# Nanobody designs against a RelE/ParE family toxin

The target is a bacterial RelE/ParE family toxin from a type II toxin-antitoxin system.

Target sequence: MRERRVVFAPEAAEDLVGLYDWIAQQASPSVAMAYLERVEAFCLRLRIGSERGHLRADIRPGLRIIGFERRLTIAFVVGEDAVTILRVFAAGRNWEQSL

Starting nanobody, numbered sequentially rather than by an antibody scheme: QLQLVESGGGLVQAGGSLRLSCTASGRGFTMGWFRQGPGKEREFVARIIWVFGITYYADSVKGRFTISRDNAKNTLYLQMNSLKSEDTAVYYCAARDRSGSDNPEDYDSWGKGTRVTVSS

This is the structural model for those sequences.
Amino acid sequence: MRERRVVFAPEAAEDLVGLYDWIAQQASPSVAMAYLERVEAFCLRLRIGSERGHLRADIRPGLRIIGFERRLTIAFVVGEDAVTILRVFAAGRNWEQSL
Amino acid sequence: QLQLVESGGGLVQAGGSLRLSCTASGRGFTMGWFRQGPGKEREFVARIIWVFGITYYADSVKGRFTISRDNAKNTLYLQMNSLKSEDTAVYYCAARDRSGSDNPEDYDSWGKGTRVTVSS
């Protein structure tokens, strides 16, 4: 079973920071922190069995998308030694134009 | 408000290394290190987004300093290598419950600081 590092691209980091700030504003820092910890745990599970989600080569070679709790769309690519999280979008957002 | 306690400061020769620790009563979304040299304003050194371990550094310390954290111990670290006399300062741990900033005025929780003196 191949194990890969999970890394976050700068744009994904910015998306996650924005998500945290938004939830902290709408609810609380506690709620935001708990949610993002679940997002992190989910992304880290891609370390093993990385070739999941739906392949969207029509948008970008090697692009995969996977949903999280029907609230986020996570865009990523799988390399030999790493899974790179490219972006994190809120569900219902027209994210295809951003890739 | 988090309780933040720094340790690990001391006297070290130029070119040497030192590791600072900051024990916290909980976690901020962003935690970081600032420093204040003699006659200077408090300046940004490094910060980390705790959940994802995403790090940012001041240009003056890139490649020499490494920020890290230990989730189990609620402890923030600053590994300082290749120390220079310009690194002499009181080092402060800080936290906020929002995205990070290089501006010390944006941080809500502060430690009392630990002194680092780099001798030639």

All structures and changes in binding are computational predictions, and none is confirmed by measurement.

Design 1. D97N+E105S+D106E, applied to the starting nanobody, yields a binder predicted to be about equivalent. Like the aspartate it replaces, Asn97 makes a backbone hydrogen bond to target Tyr20 and rests against target Pro29. Binder positions 105 and 106 have no lasting contact before or after. The starting sequence remains the working design.

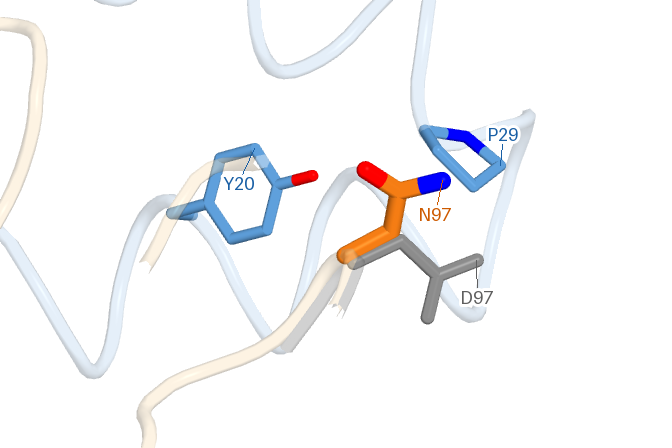
D97N beside target Tyr20 and Pro29, with the old side chain gray, the new one orange and target residues blue. Only one of the repeated predictions is pictured each time, with dashes for its possible hydrogen bonds; the text goes by what most predictions agree on, which may be fewer bonds.

Design 2. By the model's reckoning, the D97F variant is a far stronger binder than the working design. Phe97 keeps the backbone hydrogen bond to target Tyr20 but gives up the packing against Pro29. Elsewhere, binder Ile54 gains contact with target Phe8, and binder Arg69 loses its salt bridge to target Glu40. The gain may reflect a resettling of the interface, since the contacts at 97 do not explain it. D97F is carried forward.

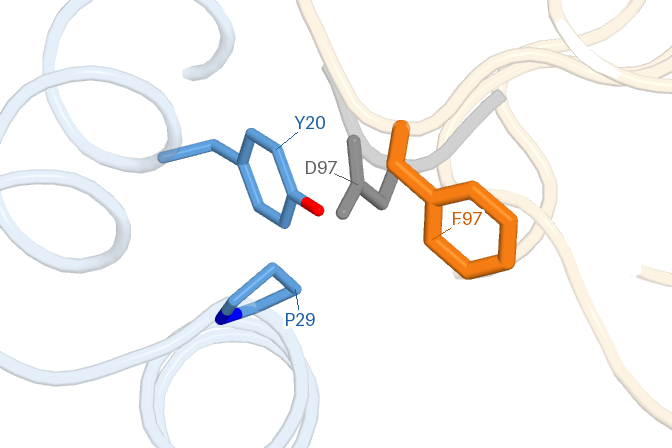
D97F with target Tyr20 and Pro29.

Design 3. If R98G were made, binding would probably be severely compromised. Arginine and glycine both only graze target Tyr20 and Asp21, but binder Phe29 loses its contact with target Leu36. This suggests an indirect effect, perhaps through a change in loop shape. The mutation is dropped.

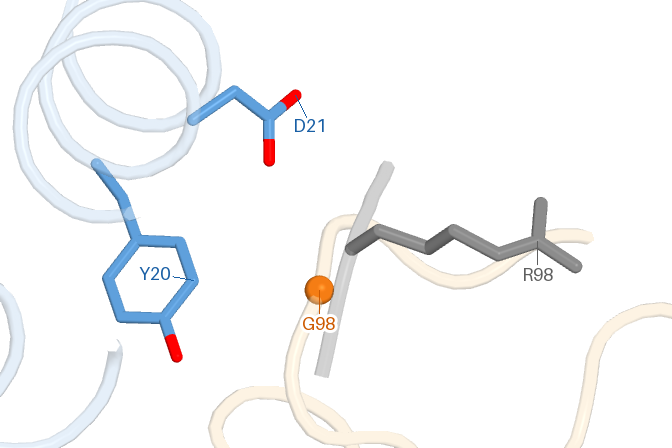
R98G with target Tyr20 and Asp21.

Design 4. When F29T+Y56F+F97W is modeled, the complex is greatly destabilized. Binder Phe29 covers target Val17, Tyr20, Met33 and Leu36, whereas the smaller threonine reaches only Tyr20. Trp97 trades the backbone hydrogen bond to that tyrosine for packing, and binder Ser99 loses its hydrogen bonds to target Asp21. New contacts do not compensate: binder Phe56 meets target Pro10 and Ala13, binder Ile49 meets target Val17, and binder Arg47 forms a salt bridge with target Glu14. No single mutation can be blamed, and none is kept.

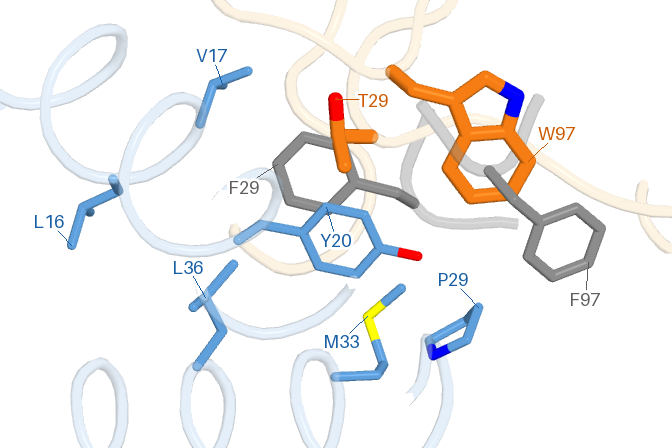
F29T+F97W with target Leu16, Val17, Tyr20, Pro29, Met33 and Leu36.

Design 5. The F52V variant, set against the working design, is predicted to be a far weaker binder. The ring of binder Phe52 lies against target Phe8, Leu16, Leu36, Val39 and Glu40, a largely hydrophobic patch. With valine, the nanobody cannot be placed reliably on the target. Valine is also hydrophobic but is probably too short to fill this space, and Phe52 stays.

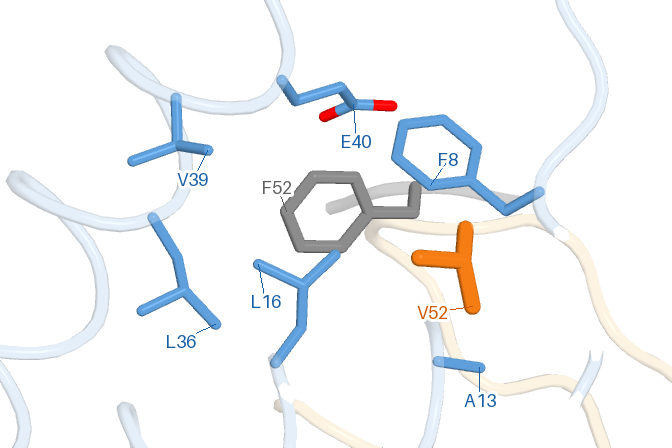
F52V with target Phe8, Ala13, Leu16, Leu36, Val39 and Glu40.

Design 6. The binder bearing T30I+V51I+F97D is expected to stick to the target better than the working design. Ile51 meets target Met33, Leu36, Glu37 and Glu40, as valine does, and Ile30 brushes target Val17 where threonine has no stable contact. The restored Asp97 lacks the backbone hydrogen bond here and only skims target Tyr20 and Pro29. Extra hydrophobic surface from the isoleucines may help, but their effects are not isolated. This becomes the working design.

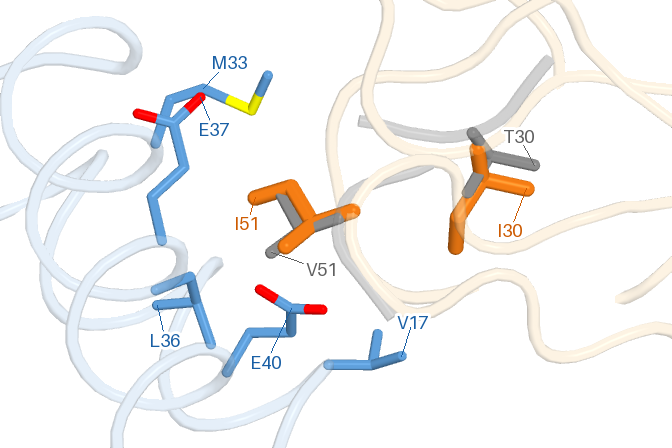
T30I+V51I with target Val17, Met33, Leu36, Glu37 and Glu40.

Design 7. R27D+F29W+F52V yields a far looser predicted binder, with no dependable placement on the target. In the working design, Arg27 pairs with target Glu37, which an aspartate would probably repel. Tryptophan adds bulk where binder Phe29 meets target Val17, Tyr20 and Met33. F52V, already damaging alone, may be enough to explain the loss. The set is discarded.

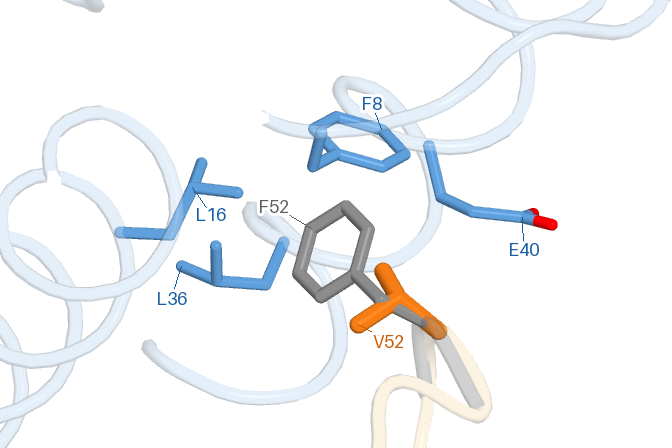
F52V, laid onto the earlier design's pose, with target Phe8, Leu16, Leu36 and Glu40.

Design 8. By the model's reckoning, the R98G variant is a stronger binder than the current working design. Gly98 lightly touches target Tyr20 and Asp21, as arginine does, and also Val17, which hardly explains the gain. The same mutation is strongly unfavorable in design 3, so its effect appears to depend on binder positions 30, 51 and 97, where the backgrounds differ. R98G is carried forward.

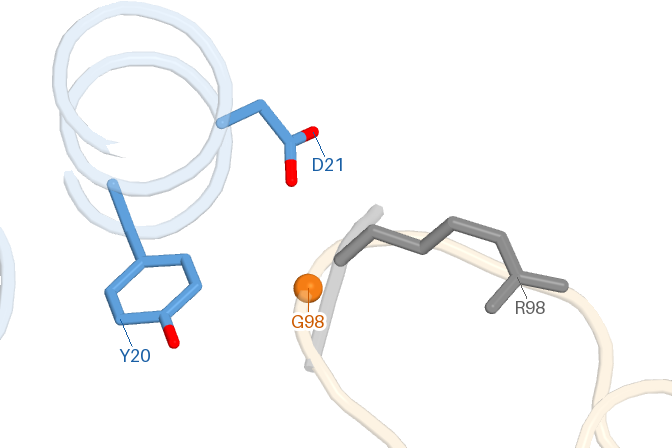
R98G beside target Tyr20 and Asp21.

Design 9. If F52S+Y56F+G98N were made, binding would probably be badly compromised. The model finds no convincing arrangement of the complex. Binder Tyr56 and Gly98 have only marginal contacts to lose, so the likeliest cause is the small, polar serine replacing a ring that sits against target Phe8, Leu16, Leu36 and Glu40. The working design is unchanged.

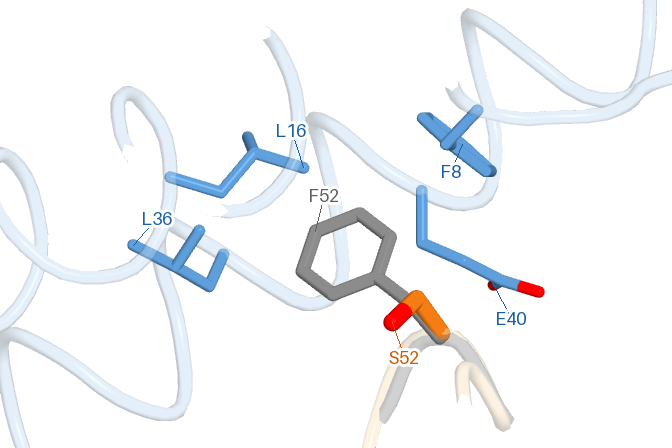
F52S, laid onto the earlier design's pose, with target Phe8, Leu16, Leu36 and Glu40.

Design 10. When I54W is modeled, the complex is destabilized. Tryptophan lies against target Phe8 and Ala13 just as isoleucine does, so the added bulk gains no new partner. The rigid ring may fit less comfortably, though the contacts show no clear cause. Binder Ile54 is retained.

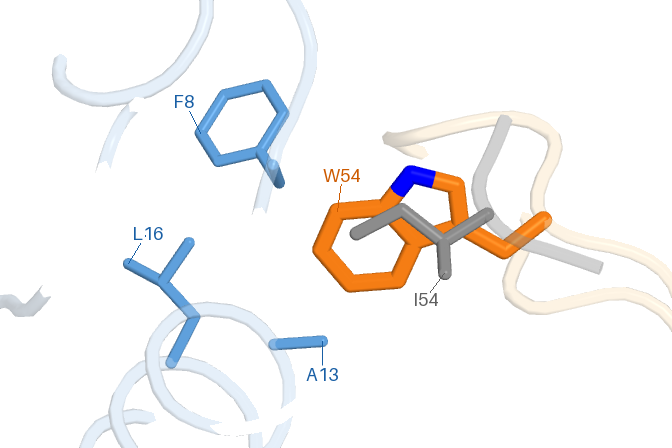
I54W with target Phe8, Ala13 and Leu16.

Design 11. The D97L variant, set against the working design, is computed to be a weaker binder. In this background, binder Asp97 hydrogen-bonds to target Tyr20 and packs against both Tyr20 and Pro29, while leucine makes only a backbone hydrogen bond to Tyr20. Those lost contacts may matter here, but the large gain from phenylalanine in design 2 argues against a general penalty for hydrophobic residues at this position. Asp97 stays.

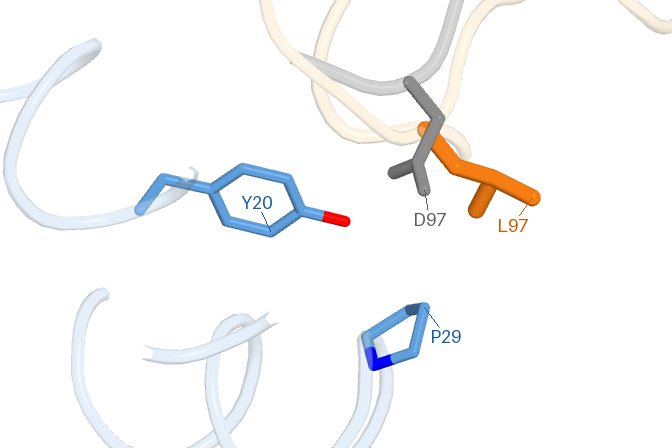
D97L with target Tyr20 and Pro29.

Design 12. The binder bearing R27H+F52N+D97M is expected to stick far worse than the working design. Its position on the target is too uncertain for new contacts to be read. The mutations remove the arginine that pairs with target Glu37, the ring that covers the patch around target Leu16, and the aspartate that bonds to target Tyr20. Any of these could contribute, and none of the mutations is kept.

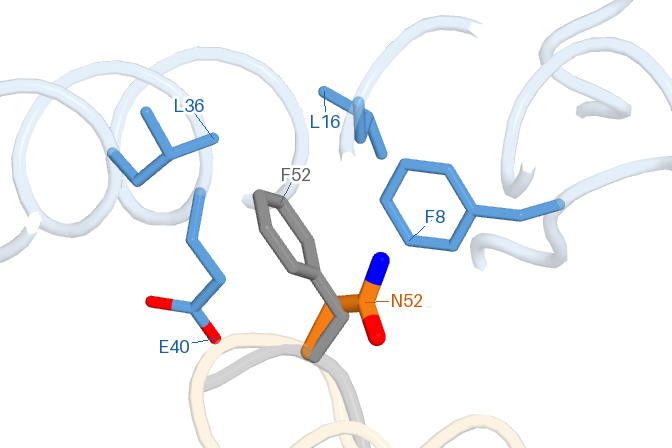
F52N, laid onto the earlier design's pose, with target Phe8, Leu16, Leu36 and Glu40.

Design 13. W50R+I54E+S99H, applied to the working design, yields a far looser binder in the model. Arg50 gains packing against target Met33, but the charged Glu54 loses target Phe8 and only grazes Ala13. His99 retains just the backbone hydrogen bond to target Asp21, to which binder Gly98 now also bonds. Binder Phe52 gains target Ala13 but leaves Leu36 and Glu40, suggesting that the hydrophobic core of the interface has shifted. The set is dropped.

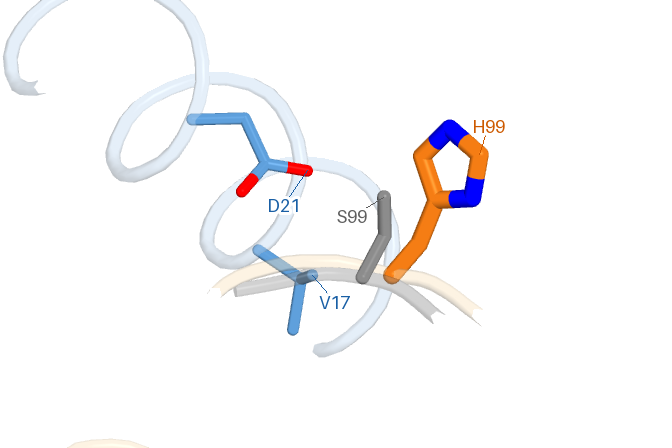
S99H with target Val17 and Asp21.

Design 14. By the model's reckoning, the G98K variant is a weaker binder than the working design. Lysine makes only a glancing contact with target Asp21, and the neighboring binder Asp97 loses its hydrogen bond to target Tyr20. In this background, glycine may allow a loop shape that positions Asp97 for that bond. Gly98 is kept.

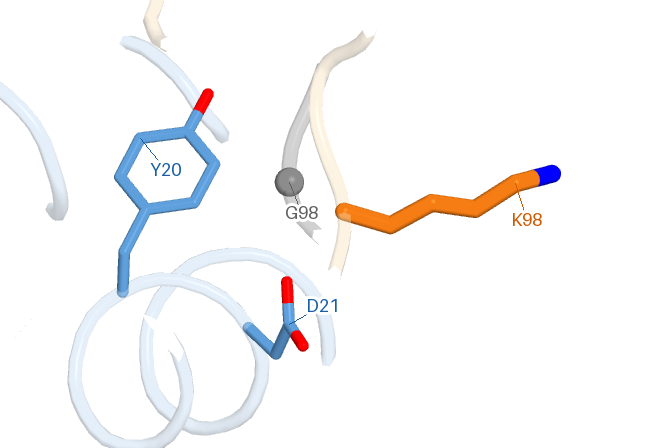
G98K with target Tyr20 and Asp21.

Design 15. If F29M+I51N+S99Q were made, binding would probably be heavily compromised. No trustworthy model of the complex emerges. Binder Phe29 and Ile51 both press against target Met33, so a flexible methionine and a polar asparagine may loosen that shared packing. Glutamine may also be too long to reproduce serine's bonds to target Asp21. These effects cannot be separated, and the working design stands.

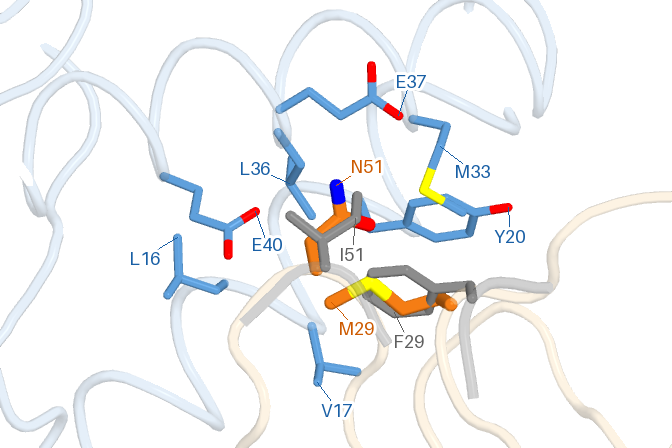
F29M+I51N with target Leu16, Val17, Tyr20, Met33, Leu36, Glu37 and Glu40.

Design 16. When S99P is modeled, the complex is destabilized. Binder Ser99 makes backbone and side-chain hydrogen bonds to target Asp21. Proline has neither a backbone NH nor a hydroxyl to donate, and its packing against target Val17 and Asp21 seems a poor substitute. Ser99 stays.

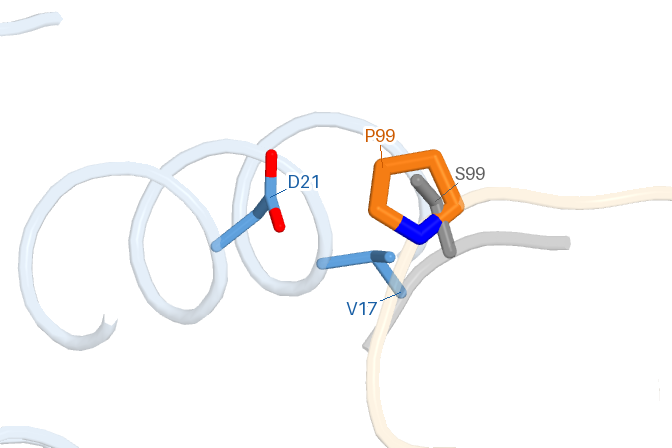
S99P with target Val17 and Asp21.

Design 17. The F52Y variant, set against the working design, is predicted to be a weaker binder. Tyrosine preserves the contacts with target Phe8, Leu16, Leu36 and Glu40 and adds hydrogen bonds to the backbone of Leu36 and Glu40. Burying its hydroxyl may cost more in lost hydration or crowding than those bonds return. The mutation is not kept.

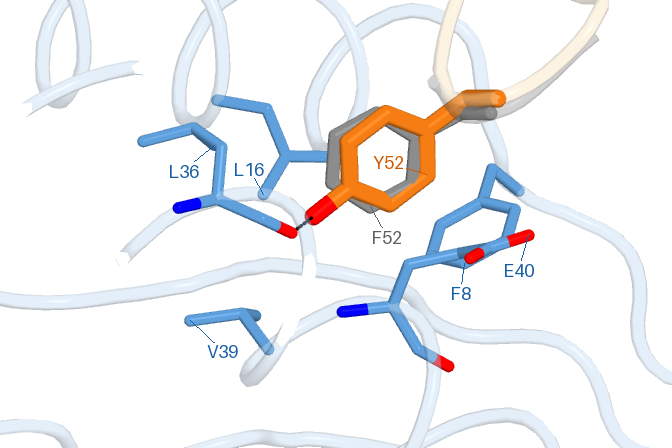
F52Y with target Phe8, Leu16, Leu36, Val39 and Glu40.

The best overall is design 8, which differs from the start by T30I+V51I+R98G. It is predicted to bind far better than the starting nanobody, and its interface is modeled with confidence.

Final sequence: QLQLVESGGGLVQAGGSLRLSCTASGRGFIMGWFRQGPGKEREFVARIIWIFGITYYADSVKGRFTISRDNAKNTLYLQMNSLKSEDTAVYYCAARDGSGSDNPEDYDSWGKGTRVTVSS

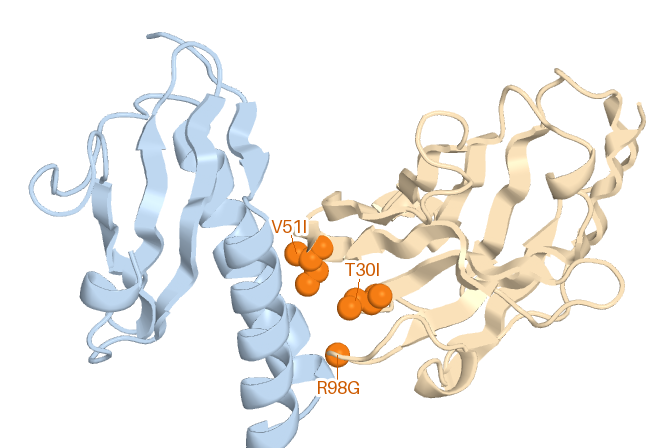
The whole final complex, with the target pale blue, the binder pale orange and the side chains that differ from the start as orange spheres.

The predictions favor a binder that covers the target's hydrophobic helical surface with closely fitting side chains. The clearest preference is for phenylalanine at binder position 52, against target Phe8, Leu16, Leu36 and Glu40. Isoleucine suits position 54, against target Phe8 and Ala13. Phenylalanine at 29 and isoleucine at 51 complete the packing around target Met33, although the evidence for these, and for the peripheral isoleucine at 30, comes only from combined mutations.

Around this core, the favored polar pairs are binder Ser99 with target Asp21, binder Asp97 with target Tyr20 and, less directly tested, binder Arg27 with target Glu37. Binder positions 97 and 98 depend on context, with aspartate and glycine favored alongside Ile30 and Ile51. The predictions argue against small or polar residues at 52, extra bulk at 54 and proline at 99, and more tentatively against shrinking 29 or placing polar groups at 51 or 54.